The target is the 4-vinyl reductase 4VR domain-containing protein from Alcaligenes.

Target sequence: MTEFRDRLSWDTAQGQILDADRRYLMMRADVLMGLFRRLDEPARTQALDALGQAVMEQGGLSAKAYWEAINHNPQALLDSIADISAQLGWGNWDIQTEATGALQVRVQNSPFAWGFGSHDRPLCRPIVGMLTAVGQLIYDQPVQVQETQCCAQGRHADCLFTVLPKTNE

Starting antibody Fv, numbered sequentially along each chain: VH: QVQLQQPGAELVKPGASVKLSCKASGYTFARSVMNWVKQRPGQGLEWIGNVIILFDKLNYNEKFKNKATLTVDTSSSTAYMQLSSLTSDDSAFYYCVRLDYTGYMYWGQGTLVTVSA VL: EIVMTQAAPSVPVTPGESVSISCRSSKSLVNFNGKIFLNWFLQRPGQSPQLLIYRASNRFSGVPDRFSGSGSETAFTLRTSRVEAEDVGVYYCMQLGHDTYTFGSGTKLELK

Structure prediction before any mutation:
């Protein structure tokens, strides 16, 4: 698979960064997360949830394209998403399976926690959104994704997530 | 309902191999974890290993990594365990055990393997 | 490797008594999302094991409410109140919170 950074087109004449028909921009993490710092509750939580939903929907289209390209191999998708996330600056993702087959995800250096600063609750909604999209592809059903620890909450370097298929059995 | 069908018994000679089957029904085979457990008569339980079927990921107890080989056939919803180079120490009940996402475990009835000349 | 210790190999009981069975793990069984990966099983004579308690404290469907599980990180207890004849058998704890899984050695519940 071609390195994600090698696929990017940096068209300085047009002022565009492209991966095929997908347009990217570069923004400082503290500028992005500063938006949420300036909001009071409940608007802050609503806005963070909306960001996560947007990542799930739009990132989900990209995740689906990768899923097709690797012939629906679950481990290959997880490896690709971790690699692309690192190349996008979304931190270093370590994805492992629980005894039950659900996923445990450790993310070091989340730009969302770093950019926001201190917060009493988890806030890495973009990562939640991407894990939701990926989990729905792999498990072929709705999933519940929860950030169970966020480094914005204080003394941890890592953000922790679970991905659990919703049971219909 | 969840059902795990195992043959009742296997009689085999020392030095041979045997392939034990576990036919699953009543759930989505590919979305669960199949475990294998050994129990010698009158003795405790030993975990052999498992397959996380969706990810084709195998985990083995170090004691059994050169004894047991775990495979699955998703088209027939069947898990297999092959035991190689059989000795009398391998005479035991062998259970397949399904683990679902909620943490529930369902046991087959076991296959009694008897290794004798 | 995680060692699971059930210190009592057998416990004699009189029907109607309450009894507790202990299990200890050499490492914490709490994963990073707070779940405790400790299960309890009963194996009655001539039968395969059956699940009683999952994730340390949750009764499996159909298990009588006289059974309860408790514990934290490395120390766990299965308790049954008002022991009945059908409760005779061997009780095993099992950890599944690490890369490989281990059973305790079993505790046999016997009628006096």
């Amino acid at each position: 698979m071609t390195e994600f950074r090698d696929r990017l087109s940096w068209d300085t004449a047009q002022g565009q960064i492209l991966d095929a028909d997908r347009r990217y921009l570069m923004m400082r993490a503290d500028v992005l997360m500063g938006l949420f710092r300036r909001l009071d509750e409940p608007a802050r939580t609503q806005a963070l949830d909306a960001l996560g939903q947007a990542v799930m929907e739009q990132g989900g289209l990209s995740a689906k394209a990768y899923w097709e390209a690797i012939n629906h191999n679950p481990q290959a998708l997880l490896d690709s998403i971790a690699d692309i996330s690192a190349q996008l600056g979304w931190g270093n993702w370590d994805i492992q399976t629980e005894a039950t087959g659900a996923l445990q995800v450790r993310v070091q250096n989340s730009p969302f926690a770093w950019g926001f600063g201190s917060h009493d609750r988890p806030l890495c909604r973009p990562i939640v959104g991407m894990l939701t999209a990926v989990g729905q592809l792999i498990y072929d059903q709705p999933v519940q994704v929860q950030e169970t620890q966020c480094c914005a909450q204080g003394r941890h370097a890592d953000c922790l997530f679970t991905v659990l298929p919703k049971t219909n059995e | 309902q969840v059902q795990l069908q195992q043959p009742g018994a296997e009689l085999v000679k020392p030095g041979a191999s045997v392939k034990l089957s576990c036919k699953a029904s009543g759930y989505t085979f590919a979305r669960s974890v199949m475990n294998w457990v050994k129990q010698r008569p009158g003795q405790g339980l030993e975990w052999i290993g498992n397959v996380i079927i969706l990810f084709d990921k195998l985990n083995y107890n170090e004691k059994f990594k050169n004894k047991a080989t775990l495979t699955v056939d998703t088209s027939s919803s069947t898990a297999y365990m092959q035991l190689s180079s059989l000795t009398s120490d391998d005479s035991a009940f062998y259970y397949c055990v399904r683990l679902d996402y909620t943490g529930y475990m369902y046991w087959g009835q076991g296959t009694l393997v008897t290794v004798s000349a | 490797e995680i060692v699971m210790t059930q210190a009592a190999p057998s416990v004699p009981v009189t029907p109607g008594e309450s009894v507790s069975i202990s299990c200890r793990s050499s490492k914490s069984l709490v994963n990073f999302n707070g779940k405790i990966f400790l299960n309890w099983f009963l194996q009655r004579p001539g039968q395969s094991p059956q699940l009683l308690i999952y994730r340390a404290s949750n009764r499996f469907s159909g298990v009588p409410d006289r059974f309860s599980g408790s514990g934290s990180e490395t120390a766990f207890t299965l308790r049954t109140s008002r022991v009945e004849a059908e409760d005779v058998g061997v009780y095993y704890c099992m950890q599944l919170g690490h890369d490989t899984y281990t059973f305790g050695s079993g505790t046999k519940l016997e009628l006096k």

All structures and effects described here are a model's predictions, plausible but untested by experiment.

## Variant 1

The first mutations are H:p.Tyr27Trp/H:p.Phe55Ile (H: marks the heavy chain, L: the light chain, and unprefixed residues belong to the target). H:Tyr27 only grazes Glu169, while H:Phe55, in CDR-H2, nestles against Pro74, Leu78, Thr97, Leu103 and Ile138.

Predicted binding is greatly reduced, and the model cannot place the antibody reliably. Isoleucine may underfill this largely hydrophobic pocket, though the tryptophan could also contribute. The starting design remains the incumbent, the best so far.

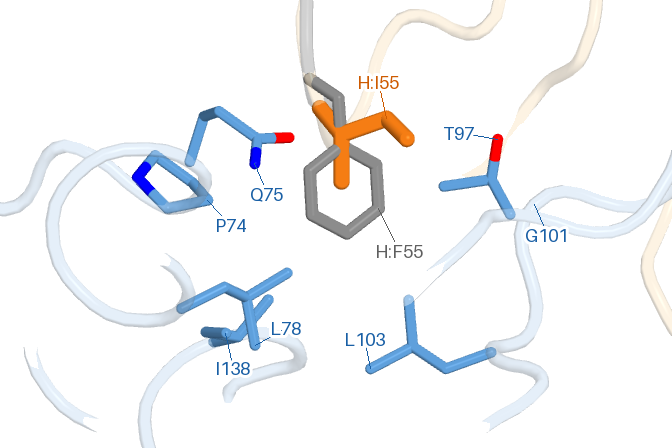
H:p.Phe55Ile near Pro74, Leu78 and Leu103, laid onto the earlier pose, with the old side chain gray, the new one orange and target residues blue. Each close-up shows one of several predicted models, with close polar atoms joined by dashes; the text follows the consensus of the predictions, so the two can differ.

## Variant 2

H:p.Tyr27Leu/H:p.Phe55Val puts aliphatic side chains at the same two aromatic positions.

Again predicted binding is sharply reduced, with no dependable pose. Valine is smaller still than isoleucine, so lost pocket filling is a likely cause.

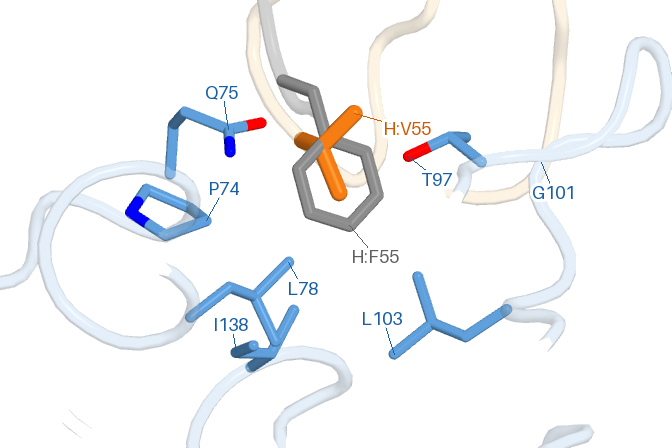
H:p.Phe55Val beside Pro74, Leu78, Leu103 and Ile138.

## Variant 3

In H:p.Tyr27Asn/H:p.Asp100Tyr/L:p.Phe32Asn/L:p.Lys35Thr, the best-connected original residue is L:Phe32, which rests on Gln104, Val105 and Leu160. H:Tyr27, H:Asp100 and L:Lys35 merely brush Glu169, Thr100 and Glu98, respectively.

The combination leaves predicted binding much reduced and the pose uncertain. Polar asparagine may cover Leu160 poorly, but four simultaneous mutations obscure the cause.

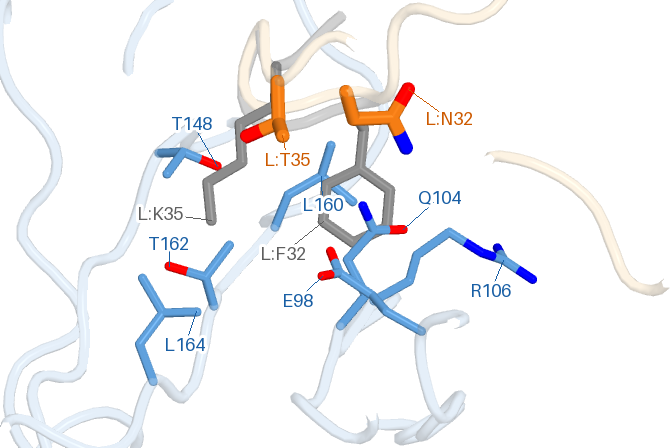
L:p.Phe32Asn/L:p.Lys35Thr with Glu98, Gln104 and Leu160.

## Variant 4

H:p.Thr28Leu/H:p.Val33Trp enlarges two CDR-H1 residues. H:Thr28 hardly reaches Glu169, and H:Val33 sits against Thr100.

Predicted binding is strongly reduced, and no convincing complex forms. A bulky indole may crowd the target loop around Thr100.

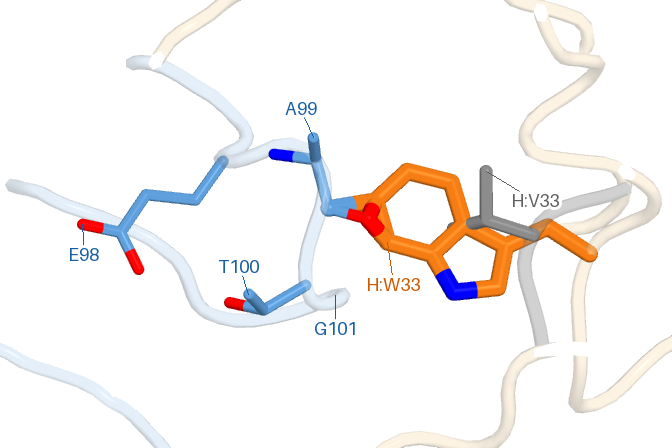
H:p.Val33Trp next to Ala99, Thr100 and Gly101.

## Variant 5

Next comes H:p.Tyr101Trp/L:p.Asn31Asp. H:Tyr101, in CDR-H3, lies against Thr100, Gly101, Tyr139 and Pro165, while L:Asn31 skims Glu98 and Gln104.

Here predicted binding is heavily reduced, without a trustworthy pose. Tryptophan may not fit the tyrosine's space, and aspartate may repel Glu98.

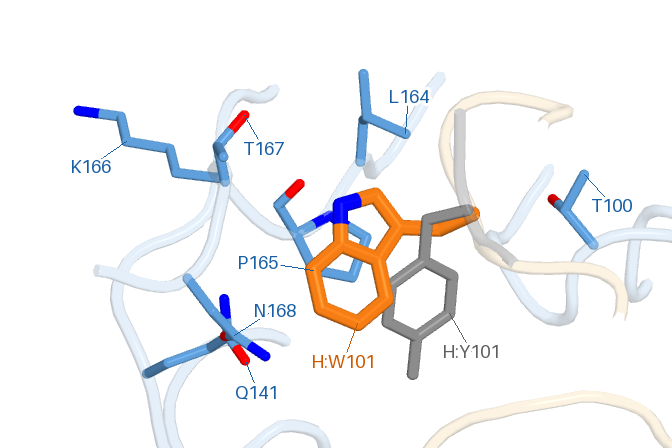
H:p.Tyr101Trp near Thr100, Pro165 and Thr167.

## Variant 6

L:p.Asn33Gly/L:p.Tyr101Phe trims two light-chain residues. L:Asn33 contacts Thr162, and L:Tyr101 contacts Ala99.

Predicted binding is improved, making this variant the incumbent. L:Gly33 only grazes the target, but L:Phe101 covers both Ala99 and Thr100. H:Asn50 gains a hydrogen bond to the Ala99 backbone, and H:Ile52 meets Ala99 and Gly101. Meanwhile H:Arg31 loses its hydrogen bonds to Tyr139 and Gln141, and H:Val33 leaves Thr100. Either mutation might let the Ala99 loop settle more snugly.

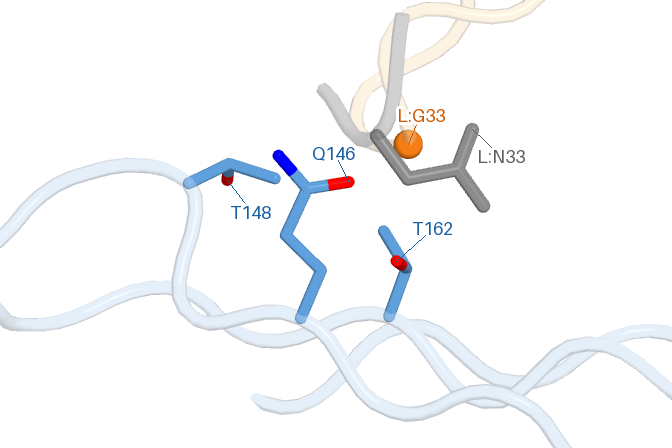
L:p.Asn33Gly near Gln146, Thr148 and Thr162, with the old binder laid onto the new pose.

## Variant 7

H:p.Leu54Tyr/L:p.Gly33Ala adds bulk to both chains. H:Leu54 touches Pro74, Ile138 and Tyr139, whereas L:Gly33 just skirts Gln146, Thr148 and Thr162.

Predicted binding is greatly reduced, and the pose becomes unreliable. Tyrosine may be too long for the leucine's hydrophobic site, although the alanine's effect cannot be separated.

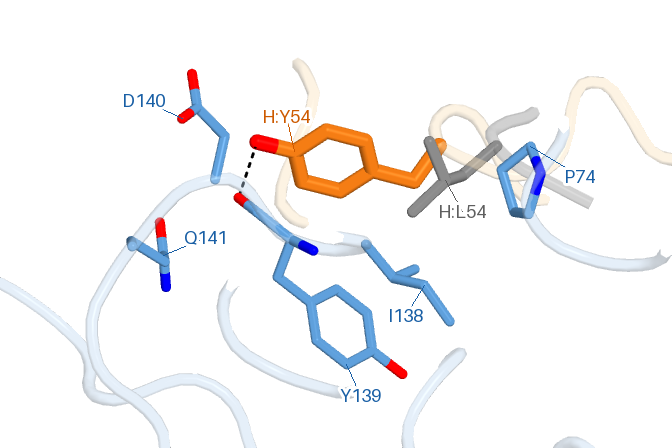
H:p.Leu54Tyr beside Pro74, Ile138 and Tyr139.

## Variant 8

H:p.Ile52Val/H:p.Tyr101Arg alters two residues that meet Gly101. H:Ile52 also touches Thr97 and Ala99, and H:Tyr101 also touches Tyr139 and Pro165.

With this pair, predicted binding is severely reduced. The shorter valine loses Thr97, and arginine retains only Pro165. A flexible, charged side chain probably substitutes poorly for a flat ring on this uncharged surface.

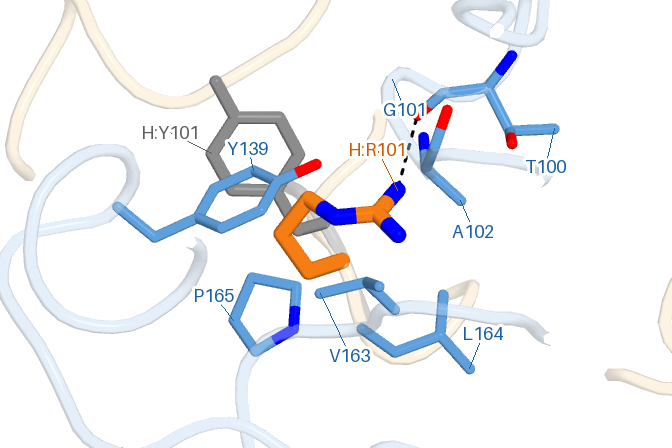
H:p.Tyr101Arg with Gly101, Tyr139 and Pro165.

## Variant 9

H:p.Thr102Asp/L:p.Arg55Asn concerns two neighbors of Thr167: H:Thr102 rests on it, and L:Arg55 scarcely reaches it.

Predicted binding is essentially unchanged, so the incumbent stays. Aspartate only brushes Thr167, and asparagine has no lasting contact. H:Arg31 regains its bond to the Tyr139 backbone, and H:Val33 and H:Tyr101 return to Thr100, but contacts with Ala99 and Asp140 are lost. These shifts may roughly cancel.

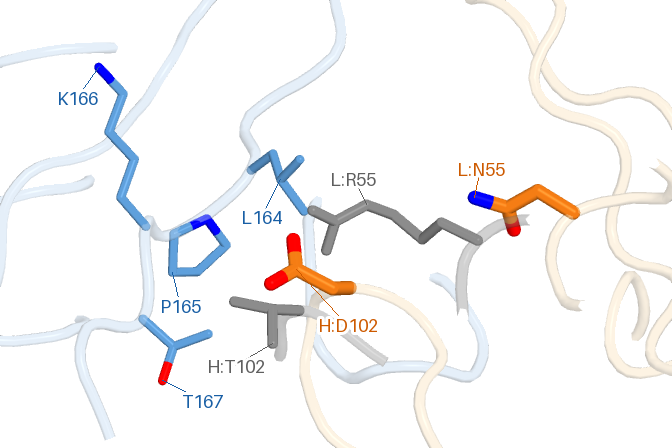
H:p.Thr102Asp/L:p.Arg55Asn near Lys166 and Thr167.

## Variant 10

L:p.Gly33Tyr/L:p.Phe101Leu adds one ring and removes another. L:Gly33 has only glancing contacts, while L:Phe101 covers Ala99 and Thr100.

Predicted binding is reduced. Tyrosine hydrogen-bonds to Glu98 and leans on Thr162, but leucine hardly reaches Ala99. H:Asn50 and H:Ile52 also release Ala99, which seems to outweigh the contacts regained at Tyr139 and Thr100.

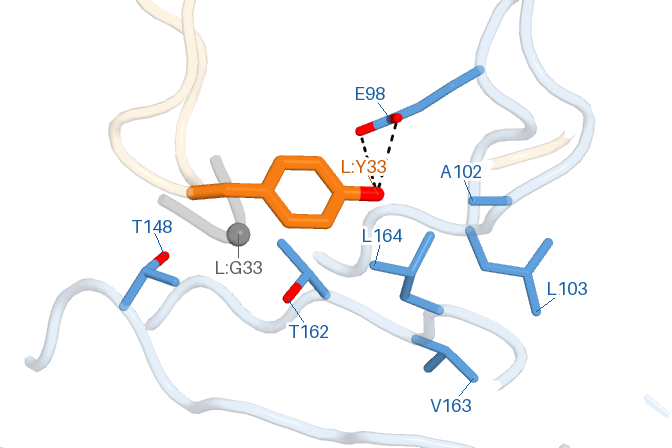
L:p.Gly33Tyr with Glu98, Thr162 and Leu164.

## Variant 11

H:p.Tyr101Ser/L:p.Asp99Phe replaces the tyrosine lying against Gly101, Tyr139 and Pro165, and an aspartate that grazes Ala99.

Predicted binding is steeply reduced, with no settled pose. Serine cannot span the ring's contacts. Together with the tryptophan and arginine variants, this suggests a close fit for H:Tyr101, although each carries a second mutation.

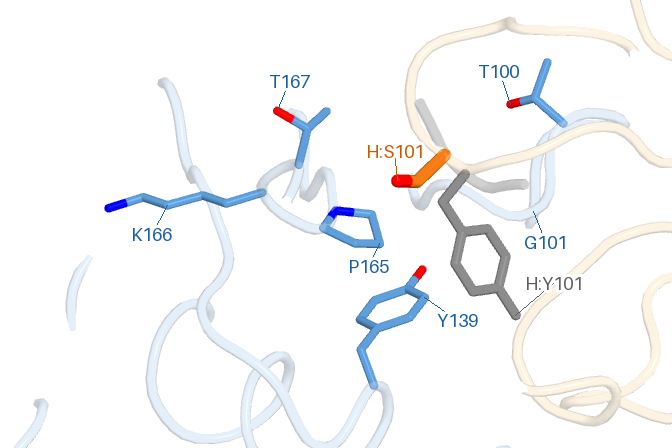
H:p.Tyr101Ser near Gly101, Tyr139 and Pro165.

## Variant 12

In H:p.Leu99Met/L:p.Asn31His, the original leucine sits against Thr100 and the asparagine lightly touches Glu98.

Predicted binding is improved, and both mutations enter the incumbent. Each new side chain keeps much the same contact as its predecessor. The gain appears at unmutated L:His98, which now hydrogen-bonds to Glu98 and forms a backbone-to-backbone bond with Ala99. The benefit may therefore be indirect, and neither mutation can claim it alone.

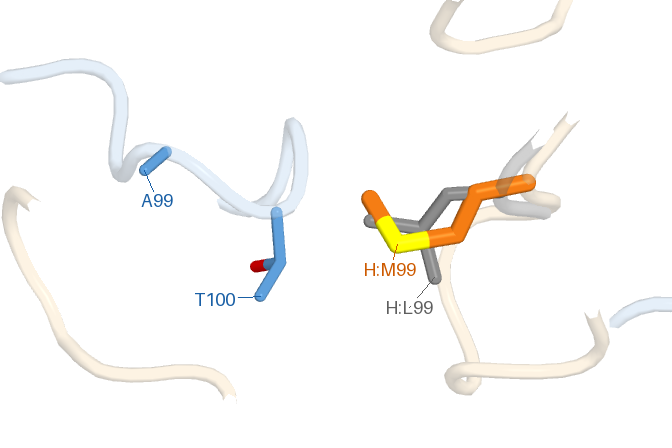
H:p.Leu99Met beside Ala99 and Thr100.

## Variant 13

H:p.Asp100Thr/H:p.Thr102Glu/L:p.Phe32Pro/L:p.Gly33Asp reworks two loops. H:Asp100 brushes Thr167, and H:Thr102 rests on it. L:Phe32 now contacts Ala102, Gln104 and Thr162, while L:Gly33 skims Gln146.

Predicted binding is improved, and this variant becomes the incumbent. H:Thr100 hydrogen-bonds to Thr167. H:Glu102 lies along Lys166 and bonds to both the backbone and side chain of Thr167, perhaps through reach that aspartate lacked in variant 9. L:Pro32 sits on Thr148 and Leu160, and L:Asp33 on Thr162.

Elsewhere, H:Tyr104 meets Thr167, H:Tyr106 bonds to Glu169 and H:Arg31 to the Tyr139 backbone, while L:His98 loses its recent gains. The polar network around Thr167 plausibly helps, but no single mutation is isolated.

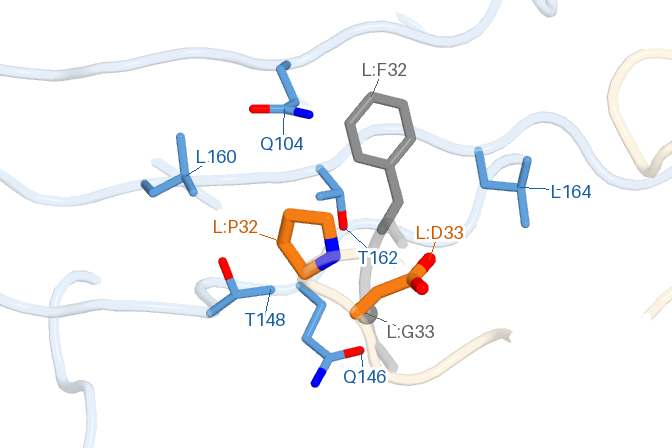
L:p.Phe32Pro/L:p.Gly33Asp with Thr148, Leu160 and Thr162, the old binder laid onto the new pose.

## Variant 14

H:p.Lys57Ser/L:p.Pro32Gln replaces a lysine that hydrogen-bonds to the Thr97 backbone and the proline on Thr148 and Leu160.

This time predicted binding is reduced. Serine scarcely reaches Thr97, and glutamine bonds to Thr148 but gives up Leu160. L:His98 recovers its bonds, while L:His31 loses one to Glu98 and H:Arg31 one to Tyr139. The new polar contacts apparently do not repay these losses.

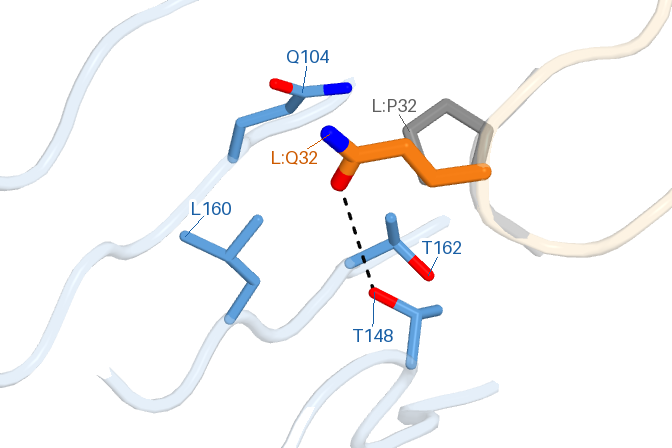
L:p.Pro32Gln near Thr148 and Leu160.

## Variant 15

H:p.Phe55Ser/H:p.Arg98Leu removes the ring from the pocket around Leu78 and Leu103, along with the arginine forming a salt bridge to Glu169.

Predicted binding is greatly reduced. Serine only grazes Thr97, and leucine makes no steady contact. H:Arg31, H:Leu54 and H:Thr100 also lose contacts, suggesting that an emptied pocket and a broken salt bridge loosen the wider interface.

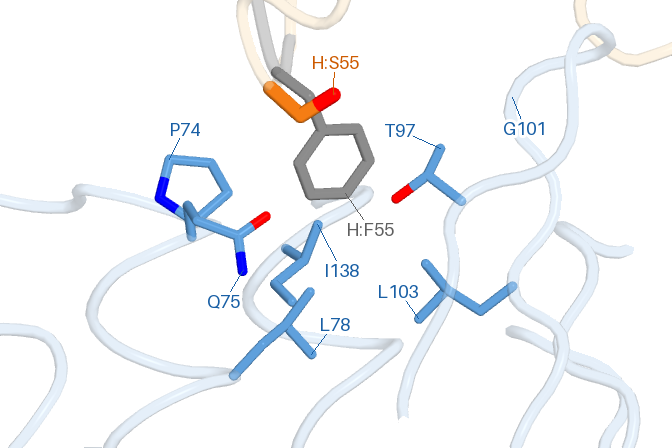
H:p.Phe55Ser among Pro74, Leu78, Thr97 and Leu103.

## The resulting design

Variant 13 is the best overall, combining the mutations of variants 6, 12 and 13. Its modelled interface is confident, and predicted binding is greatly improved over the start.

Final sequence: VH: QVQLQQPGAELVKPGASVKLSCKASGYTFARSVMNWVKQRPGQGLEWIGNVIILFDKLNYNEKFKNKATLTVDTSSSTAYMQLSSLTSDDSAFYYCVRMTYEGYMYWGQGTLVTVSA VL: EIVMTQAAPSVPVTPGESVSISCRSSKSLVHPDGKIFLNWFLQRPGQSPQLLIYRASNRFSGVPDRFSGSGSETAFTLRTSRVEAEDVGVYYCMQLGHDTFTFGSGTKLELK

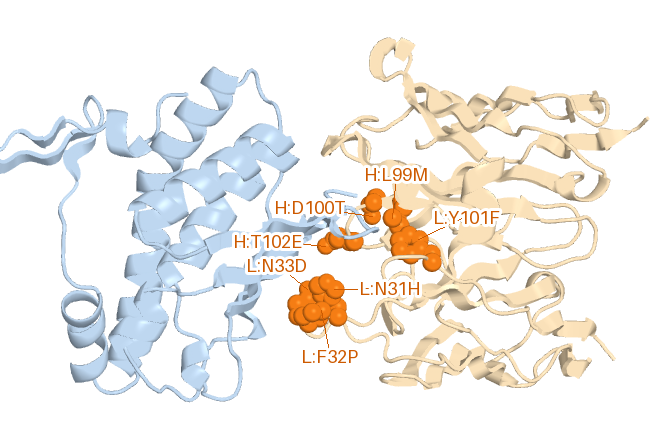
The final complex, with the target pale blue, the binder pale orange and side chains that differ from the start as orange spheres.

The predictions favor hydrophobic coverage of the surface around Pro74, Leu78, Leu103, Ile138 and Tyr139, supplied by H:Phe55 and H:Leu54, with H:Tyr101 spanning Gly101, Tyr139 and Pro165. Around Ala99, they favor close nonpolar contact from H:Ile52, H:Met99 and L:Phe101, plus backbone hydrogen bonds from H:Asn50 and H:Lys57.

Thr167 and Glu169 appear to suit polar partners: H:Thr100 and H:Glu102 for the former, H:Arg98 and H:Tyr106 for the latter. CDR-L1 is more adaptable, ending with L:His31 at Glu98, nonpolar L:Pro32 on Leu160 and L:Asp33 on Thr162.

Because the mutations come in groups, individual effects remain inferences. Still, the predictions argue against shrinking H:Phe55, replacing H:Tyr101, adding bulk at H:Val33 or H:Leu54, or trading established nonpolar contacts for an isolated hydrogen bond.